Tuning a nanobody against a DUF424 protein

The starting design was a 120-residue nanobody modelled against a DUF424 domain-containing protein from unclassified Candidatus Micrarchaeota. It sat across several strands and their neighbouring loops, held mostly by CDR2 and CDR3. All structures and binding outcomes here were predicted, and none was measured.

Target sequence: MFCRVHERFEADGSVTRVAAVCDAKLLGKKFESGGRVLDLKVHRSFYEGKRASAKEVLELLGGCKSANLVGEKAVACGKKAFGRAPSYKIKGVPVLLVFKA

Starting nanobody: EVQLVESGGGLVQAGGSLRLSCAASGFTFSIETMDWYRQAPGKQRVVVASITIDGNTAYSNSVKGRFTISRDNAKNTVYLQMNSLKPEDTAVYYCAAITLTPSGDQRRYWGQGTQVTVSS

Predicted starting complex, target first:
């Protein structure tokens, strides 16, 4: 998998850490279904920070308030770290957007 | 302006039913996931049900089999059918919407909450 952490500056001056995680085989591809688009060519840099194992991704997710996860391996890590949350699919590719409570 | 407005809360006897609604307005992006949370007095807010834009659902173990989440994508409205209510279901129930901006940034928006009280 590839992963990257983004820091979002909130209006109150706090910083929110967002984990972006994507299965390596999906980067550089575009998926379209039912008027929905997942463009991993345009958004490659959002996910492509460093290569990481499932263990490394789970450690990263523990330090993040939210996650944007794409692909079967990435979504499985997200469900493990953030508990039971449903994913959706675009052209058979699972996507999970999740926030801690 | 983005708004989430909950309705349908109230006082009900144990074993009874309620149906909550949450209407979303002012969103310029698709709403990927809609959630119901609850917060009991003195406790943290927790998710009880989630539904994705393609209809996939998840429930907390405490409500599974008793609560049913559904959504009407054309109205941007989410519902929570609550059956076999117990006093421990007493909480403020919050609707949440998760959106994805064109840049890949995700946001969570909250409603104001609706009170549900279950008497024994």
């Amino acid at each position: 998998m590839f992963c990257r952490v983004h820091e979002r500056f909130e209006a109150d001056g706090s910083v929110t850490r967002v984990a972006a995680v994507c299965d390596a085989k999906l980067l550089g591809k575009k998926f379209e279904s039912g008027g929905r688009v997942l463009d991993l060519k345009v958004h490659r840099s959002f996910y492509e920070g460093k290569r990481a194992s499932a263990k490394e991704v789970l450690e990263l997710l523990g330090g993040c308030k939210s996650a944007n996860l794409v692909g079967e391996k990435a979504v499985a890590c997200g469900k493990k770290a953030f508990g039971r949350a449903p994913s959706y699919k675009i052209k058979g590719v699972p996507v999970l957007l999740v926030f801690k409570a | 302006e983005v708004q989430l407005v909950e309705s349908g809360g109230g006082l009900v006897q144990a074993g009874g039913s309620l149906r909550l609604s949450c209407a979303a307005s002012g969103f310029t992006f698709s709403i990927e996931t809609m959630d119901w949370y609850r917060q009991a007095p003195g406790k943290q807010r927790v998710v009880v049900a989630s539904i994705t834009i393609d209809g996939n659902t998840a429930y907390s173990n405490s409500v599974k089999g008793r609560f049913t989440i559904s959504r009407d994508n054309a109205k941007n409205t989410v519902y929570l059918q609550m059956n076999s209510l117990k006093p421990e279901d007493t909480a403020v129930y919050y609707c949440a919407a998760i959106t994805l901006t064109p840049s890949g940034d995700q946001r969570r928006y909250w409603g104001q909450g609706t009170q549900v009280t279950v008497s024994s």

Numbering runs sequentially along each chain rather than by an antibody scheme. In CDR1, E32 formed a salt bridge with target R36. CDR2 lay along target P86 to K89, while CDR3 covered the hydrophobic target pair L97 and F99 and reached R8 and N68. Each design was made from the best so far, called the parent sequence.

The first design was I53->L + G104->H + R108->Y. I53 had touched target R36 and Y88, G104 had hydrogen-bonded through its backbone to target N68, and R108 had met target F99 and the K100 backbone. Predicted binding was about the same, so the parent stayed. The histidine reached target H43, F46 and Y47, but bonds to the target backbone at K89 and K100 disappeared. Gains and losses may have cancelled.

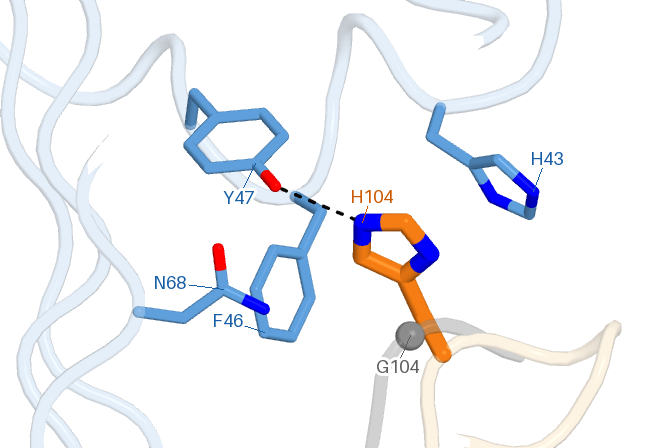
G104->H beside target H43, F46, Y47 and N68, with the old residue gray, the new one orange and the target blue. Only one of the repeated predictions is pictured each time, with dashes for its possible hydrogen bonds; some don't hold up in repeat predictions, and the text doesn't count them.

Next came T52->Q + I53->Y + D105->Q. T52 had rested on target P86 to Y88 and I53 on R36 and Y88, while D105 had paired with target R8. The design ranked far lower and could not be placed reliably. Larger side chains may have crowded CDR2, though losing the salt bridge could also have mattered.

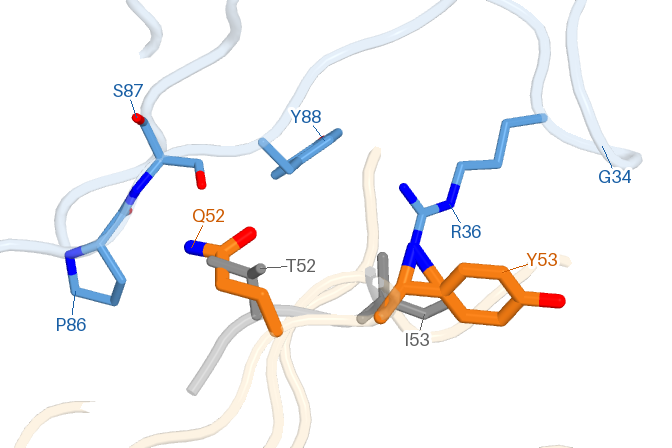
T52->Q + I53->Y near target R36, P86, S87 and Y88.

R107->P + R108->Q replaced an arginine beside target R8 and another contacting target F99 and K100. By the model, this design was much less likely to bind. No dependable pose emerged, and perhaps proline distorted CDR3 enough to outweigh any relief from charge repulsion.

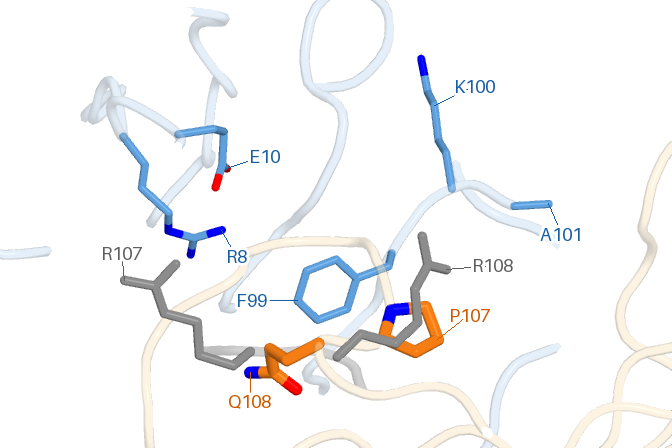
R107->P + R108->Q laid onto the parent's pose, near target R8, F99 and K100.

I53->E + D54->Y + A58->V changed CDR2 alone. I53 and D54 had both touched target Y88, D54 had bonded to the target's K89 backbone, and A58 had met target R84 to P86. Predicted affinity decreased sharply. The complex was too uncertain to read, but tyrosine may have been unable to replace the aspartate's hydrogen bond.

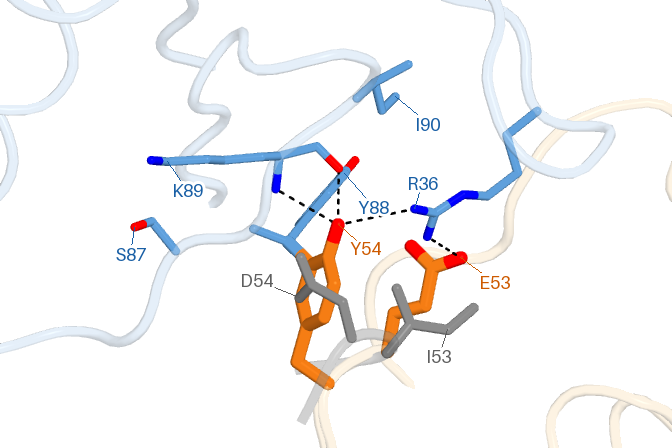
I53->E + D54->Y with target R36, Y88 and K89.

In T52->L + Q106->R, the outgoing threonine had lain along target P86 to Y88. The glutamine had bonded to target R8 and the backbone of A67 and V98, and leaned on L97 and F99. Predicted binding was much weaker, with no settled orientation. Either replacement may have been too big for its site.

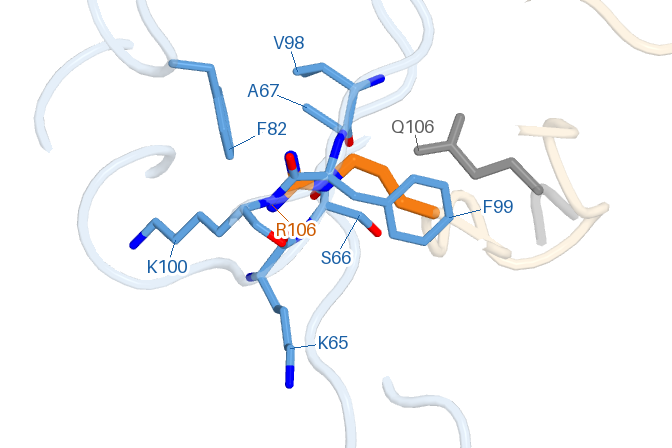
Q106->R laid onto the parent's pose, among target S66, A67, V98 and F99.

S50->G + L100->G + P102->L altered residues that had contacted target P86, L97 and H43, respectively. It ranked lower. The nanobody shifted, and the new leucine touched target Y88 and L97 while its backbone bonded to Y47. The glycines made little or no contact, and nanobody E32 and I53 no longer rested against target Y88. The new packing apparently did not repay those losses.

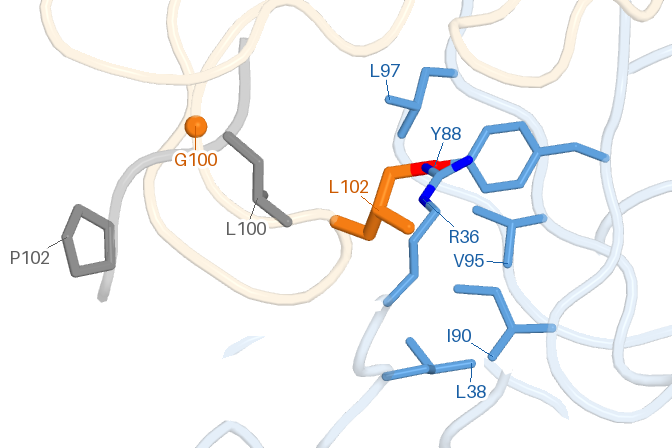
L100->G + P102->L near target L38, Y88 and L97, with the old nanobody laid onto the new pose.

T52->V + D105->S + Q106->P followed. T52 had lain against target P86 to Y88, D105 had formed the salt bridge with target R8, and Q106 had bonded to target R8, A67 and V98. Predicted affinity increased, and this became the parent sequence. Valine, nearly the shape of threonine, kept the same neighbours, while serine only grazed the target. Proline kept the backbone bond to target R8 and settled against N68 and F99, and nanobody E32 gained a hydrogen bond to target Y88. Proline's rigid ring may have steadied CDR3 enough to offset the lost polar contacts, although no substitution was tested alone.

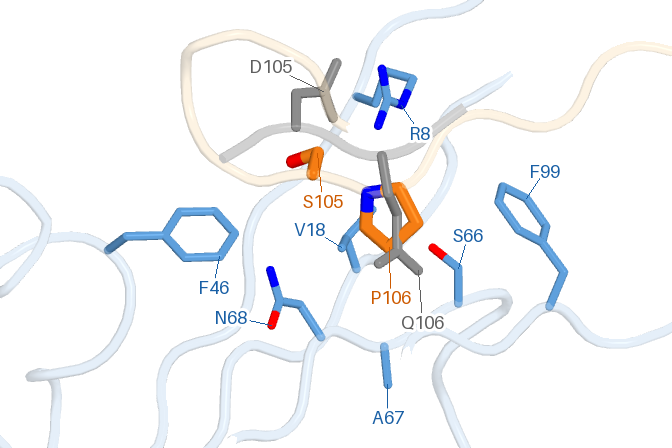
D105->S + Q106->P with target R8, V18, F46, N68 and F99.

The next design was T57->G + A58->Y + L100->V. T57 had brushed target P86, A58 had rested on it, and L100 had met target L97. Predicted binding was weaker. Tyrosine reached target R84 and P86, but nanobody N61 lost its hydrogen bond to R84. The shorter valine hardly reached target L97, so thinner hydrophobic packing may have contributed too.

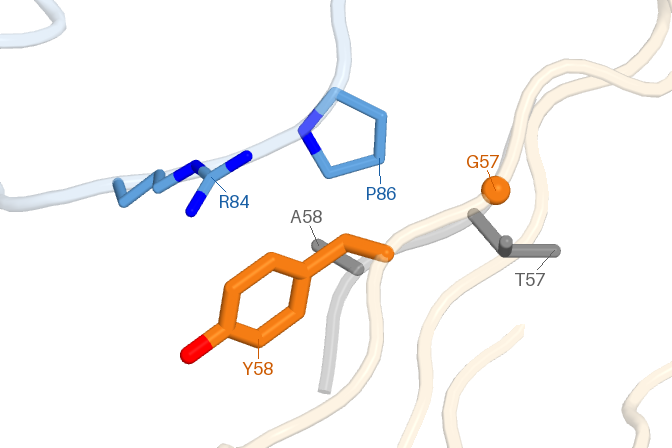
T57->G + A58->Y beside target R84 and P86.

L100->R + P106->N exchanged the leucine on target L97 and the proline on target N68 and F99. This design ranked far below the parent, and its placement was unreliable. A charge beside target L97 could have been costly, as could a looser loop.

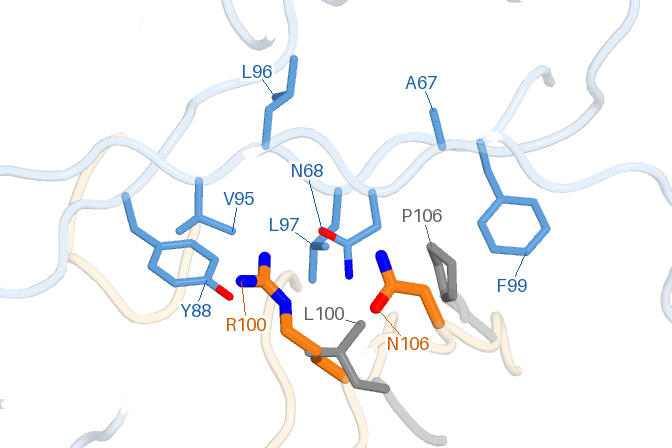
L100->R + P106->N laid onto the parent's pose, near target N68, L97 and F99.

With A58->F + S105->D + P106->E, the changes fell on an alanine touching target P86, a serine skimming target R8, V18 and F46, and the proline against target N68 and F99. Predicted affinity fell steeply, leaving no trustworthy contacts. Since the starting design had accommodated D105, the other substitutions seemed likelier causes.

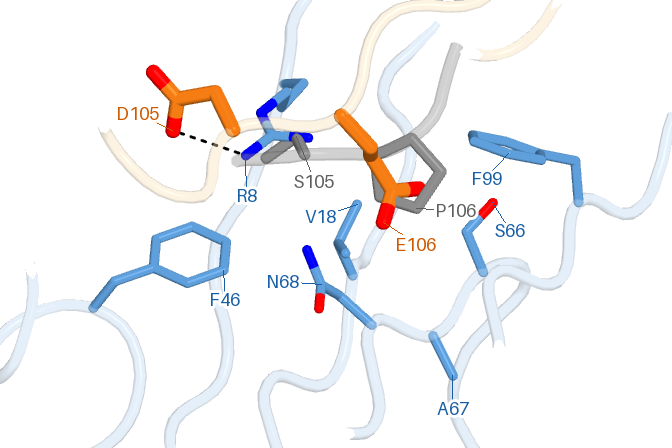
S105->D + P106->E near target R8, F46, N68 and F99.

Then came E32->D + N56->Y + P106->T. E32 had contacted target Y88 and L97, N56 had bonded to the target's S87 backbone, and P106 had met target R8, N68 and F99. The model judged binding much less likely and found no clear arrangement. A shorter acid and a bulky tyrosine might each have missed a hydrogen bond, and threonine lacked proline's constraint.

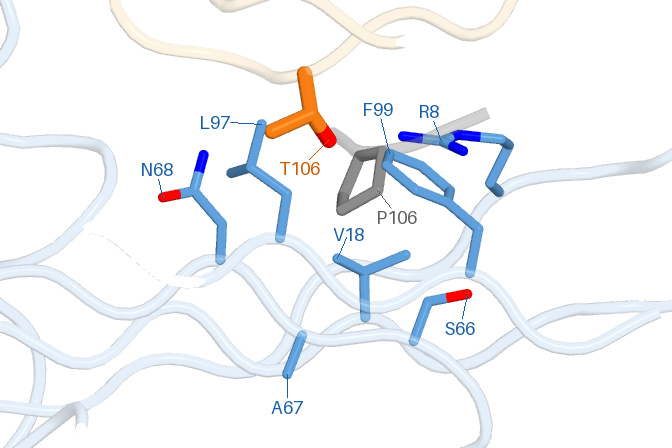
P106->T among target R8, V18, N68 and F99.

F29->S + G104->F replaced a phenylalanine without lasting target contact and the glycine whose backbone had bonded to target N68. Predicted binding was stronger, and both substitutions passed into the parent sequence. F104 kept that bond and nestled among target L38, H43, F46 and Y47, a largely aromatic patch well suited to a nonpolar ring. S29 made no consistent contact, which suggested that F104 mattered more, although an indirect effect of the serine could not be excluded.

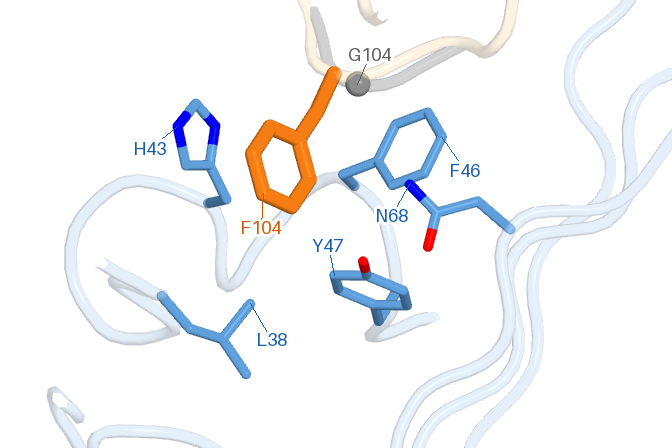
G104->F with target L38, H43, F46, Y47 and N68.

The following design was E32->L + D54->Q + P106->F. E32 had bonded to target R36 and Y88, D54 had bonded to the target's K89 backbone, and P106 had sat against target V18, N68 and F99. It ranked much lower, without a credible pose. Leucine could not supply the salt bridge, and phenylalanine may have overfilled the proline's space.

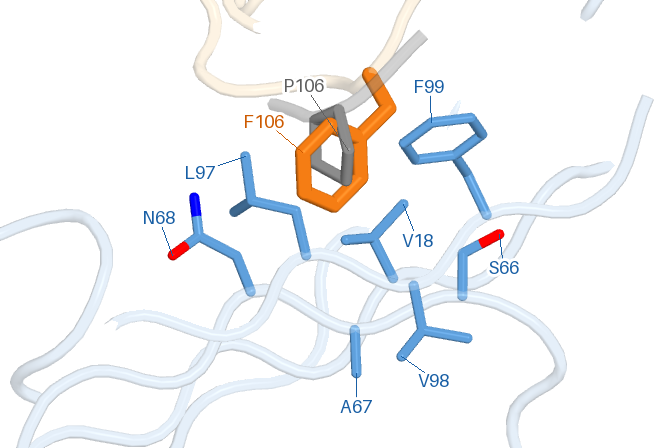
P106->F near target V18, N68, L97 and F99.

E32->F + V52->W + F104->L changed the partner of target R36, the valine along target P86 to Y88, and the ring beside target F46 and Y47. Predicted binding weakened greatly. The uncertain structure offered no explanation, but the missing charge, tryptophan's bulk and the loss of aromatic packing were all candidates.

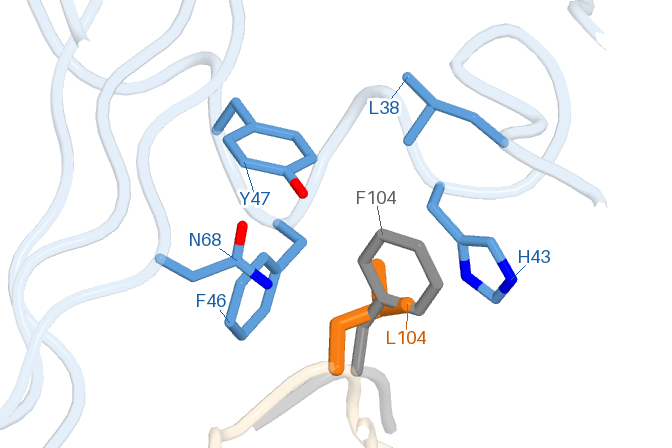
F104->L beside target L38, H43, F46 and Y47.

In I53->Y + I98->L + L100->Y, I53 had touched target R36 and Y88, I98 had covered target L97 and F99, and L100 had also met L97. The result was far less likely to bind, by the model, and had no well-defined position. All the replacements could make hydrophobic contacts, so shape probably mattered as well.

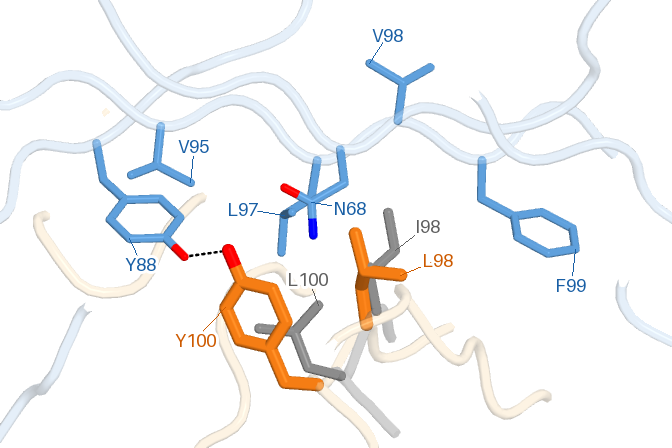
I98->L + L100->Y with target Y88, L97 and F99.

N56->Y + I98->V + R107->T replaced the asparagine bonded to target S87, the isoleucine over target L97 and F99, and an arginine just brushing F99. Predicted affinity decreased greatly, and the binding mode was unresolved. A lost hydrogen bond and reduced hydrophobic cover were plausible reasons.

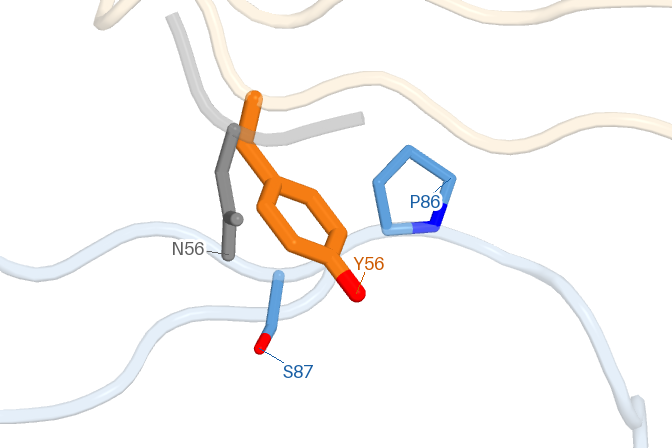
N56->Y beside target P86 and S87.

The best design overall carried F29->S + T52->V + G104->F + D105->S + Q106->P. It ranked far higher than the start, with a confidently predicted interface.

Final nanobody: EVQLVESGGGLVQAGGSLRLSCAASGFTSSIETMDWYRQAPGKQRVVVASIVIDGNTAYSNSVKGRFTISRDNAKNTVYLQMNSLKPEDTAVYYCAAITLTPSFSPRRYWGQGTQVTVSS

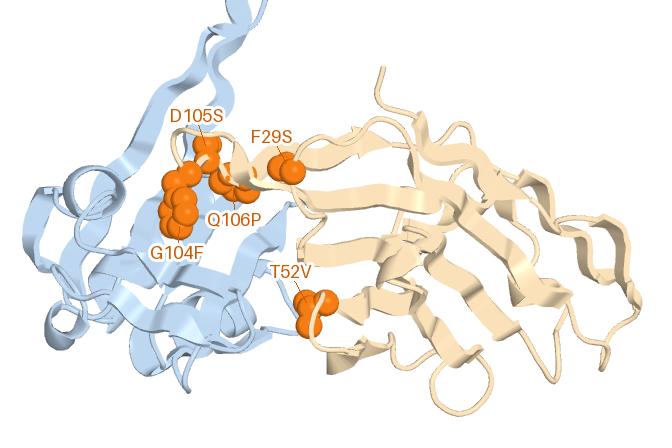
The whole final complex, with the target pale blue, the nanobody pale orange and side chains that differ from the start as orange spheres.

Against this target, the predictions favored a CDR3 with closely fitted nonpolar side chains: phenylalanine at 104 for the patch around target F46 and Y47, proline at 106 against target V18, N68 and F99, and I98 and L100 over target L97. They also favored a small branched residue at 52 along target P86 to Y88. The polar anchors to keep were E32 for target R36 and Y88, and D54, N56 and R108 for the target backbone. The salt bridge to target R8 was dispensable in at least one combination.

The predictions disfavored designs that enlarged nanobody position 52 or 58, replaced E32, I98 or L100, or put anything tried other than proline or glutamine at 106. Those substitutions always came with others, so each is a reason for caution rather than a firm rule.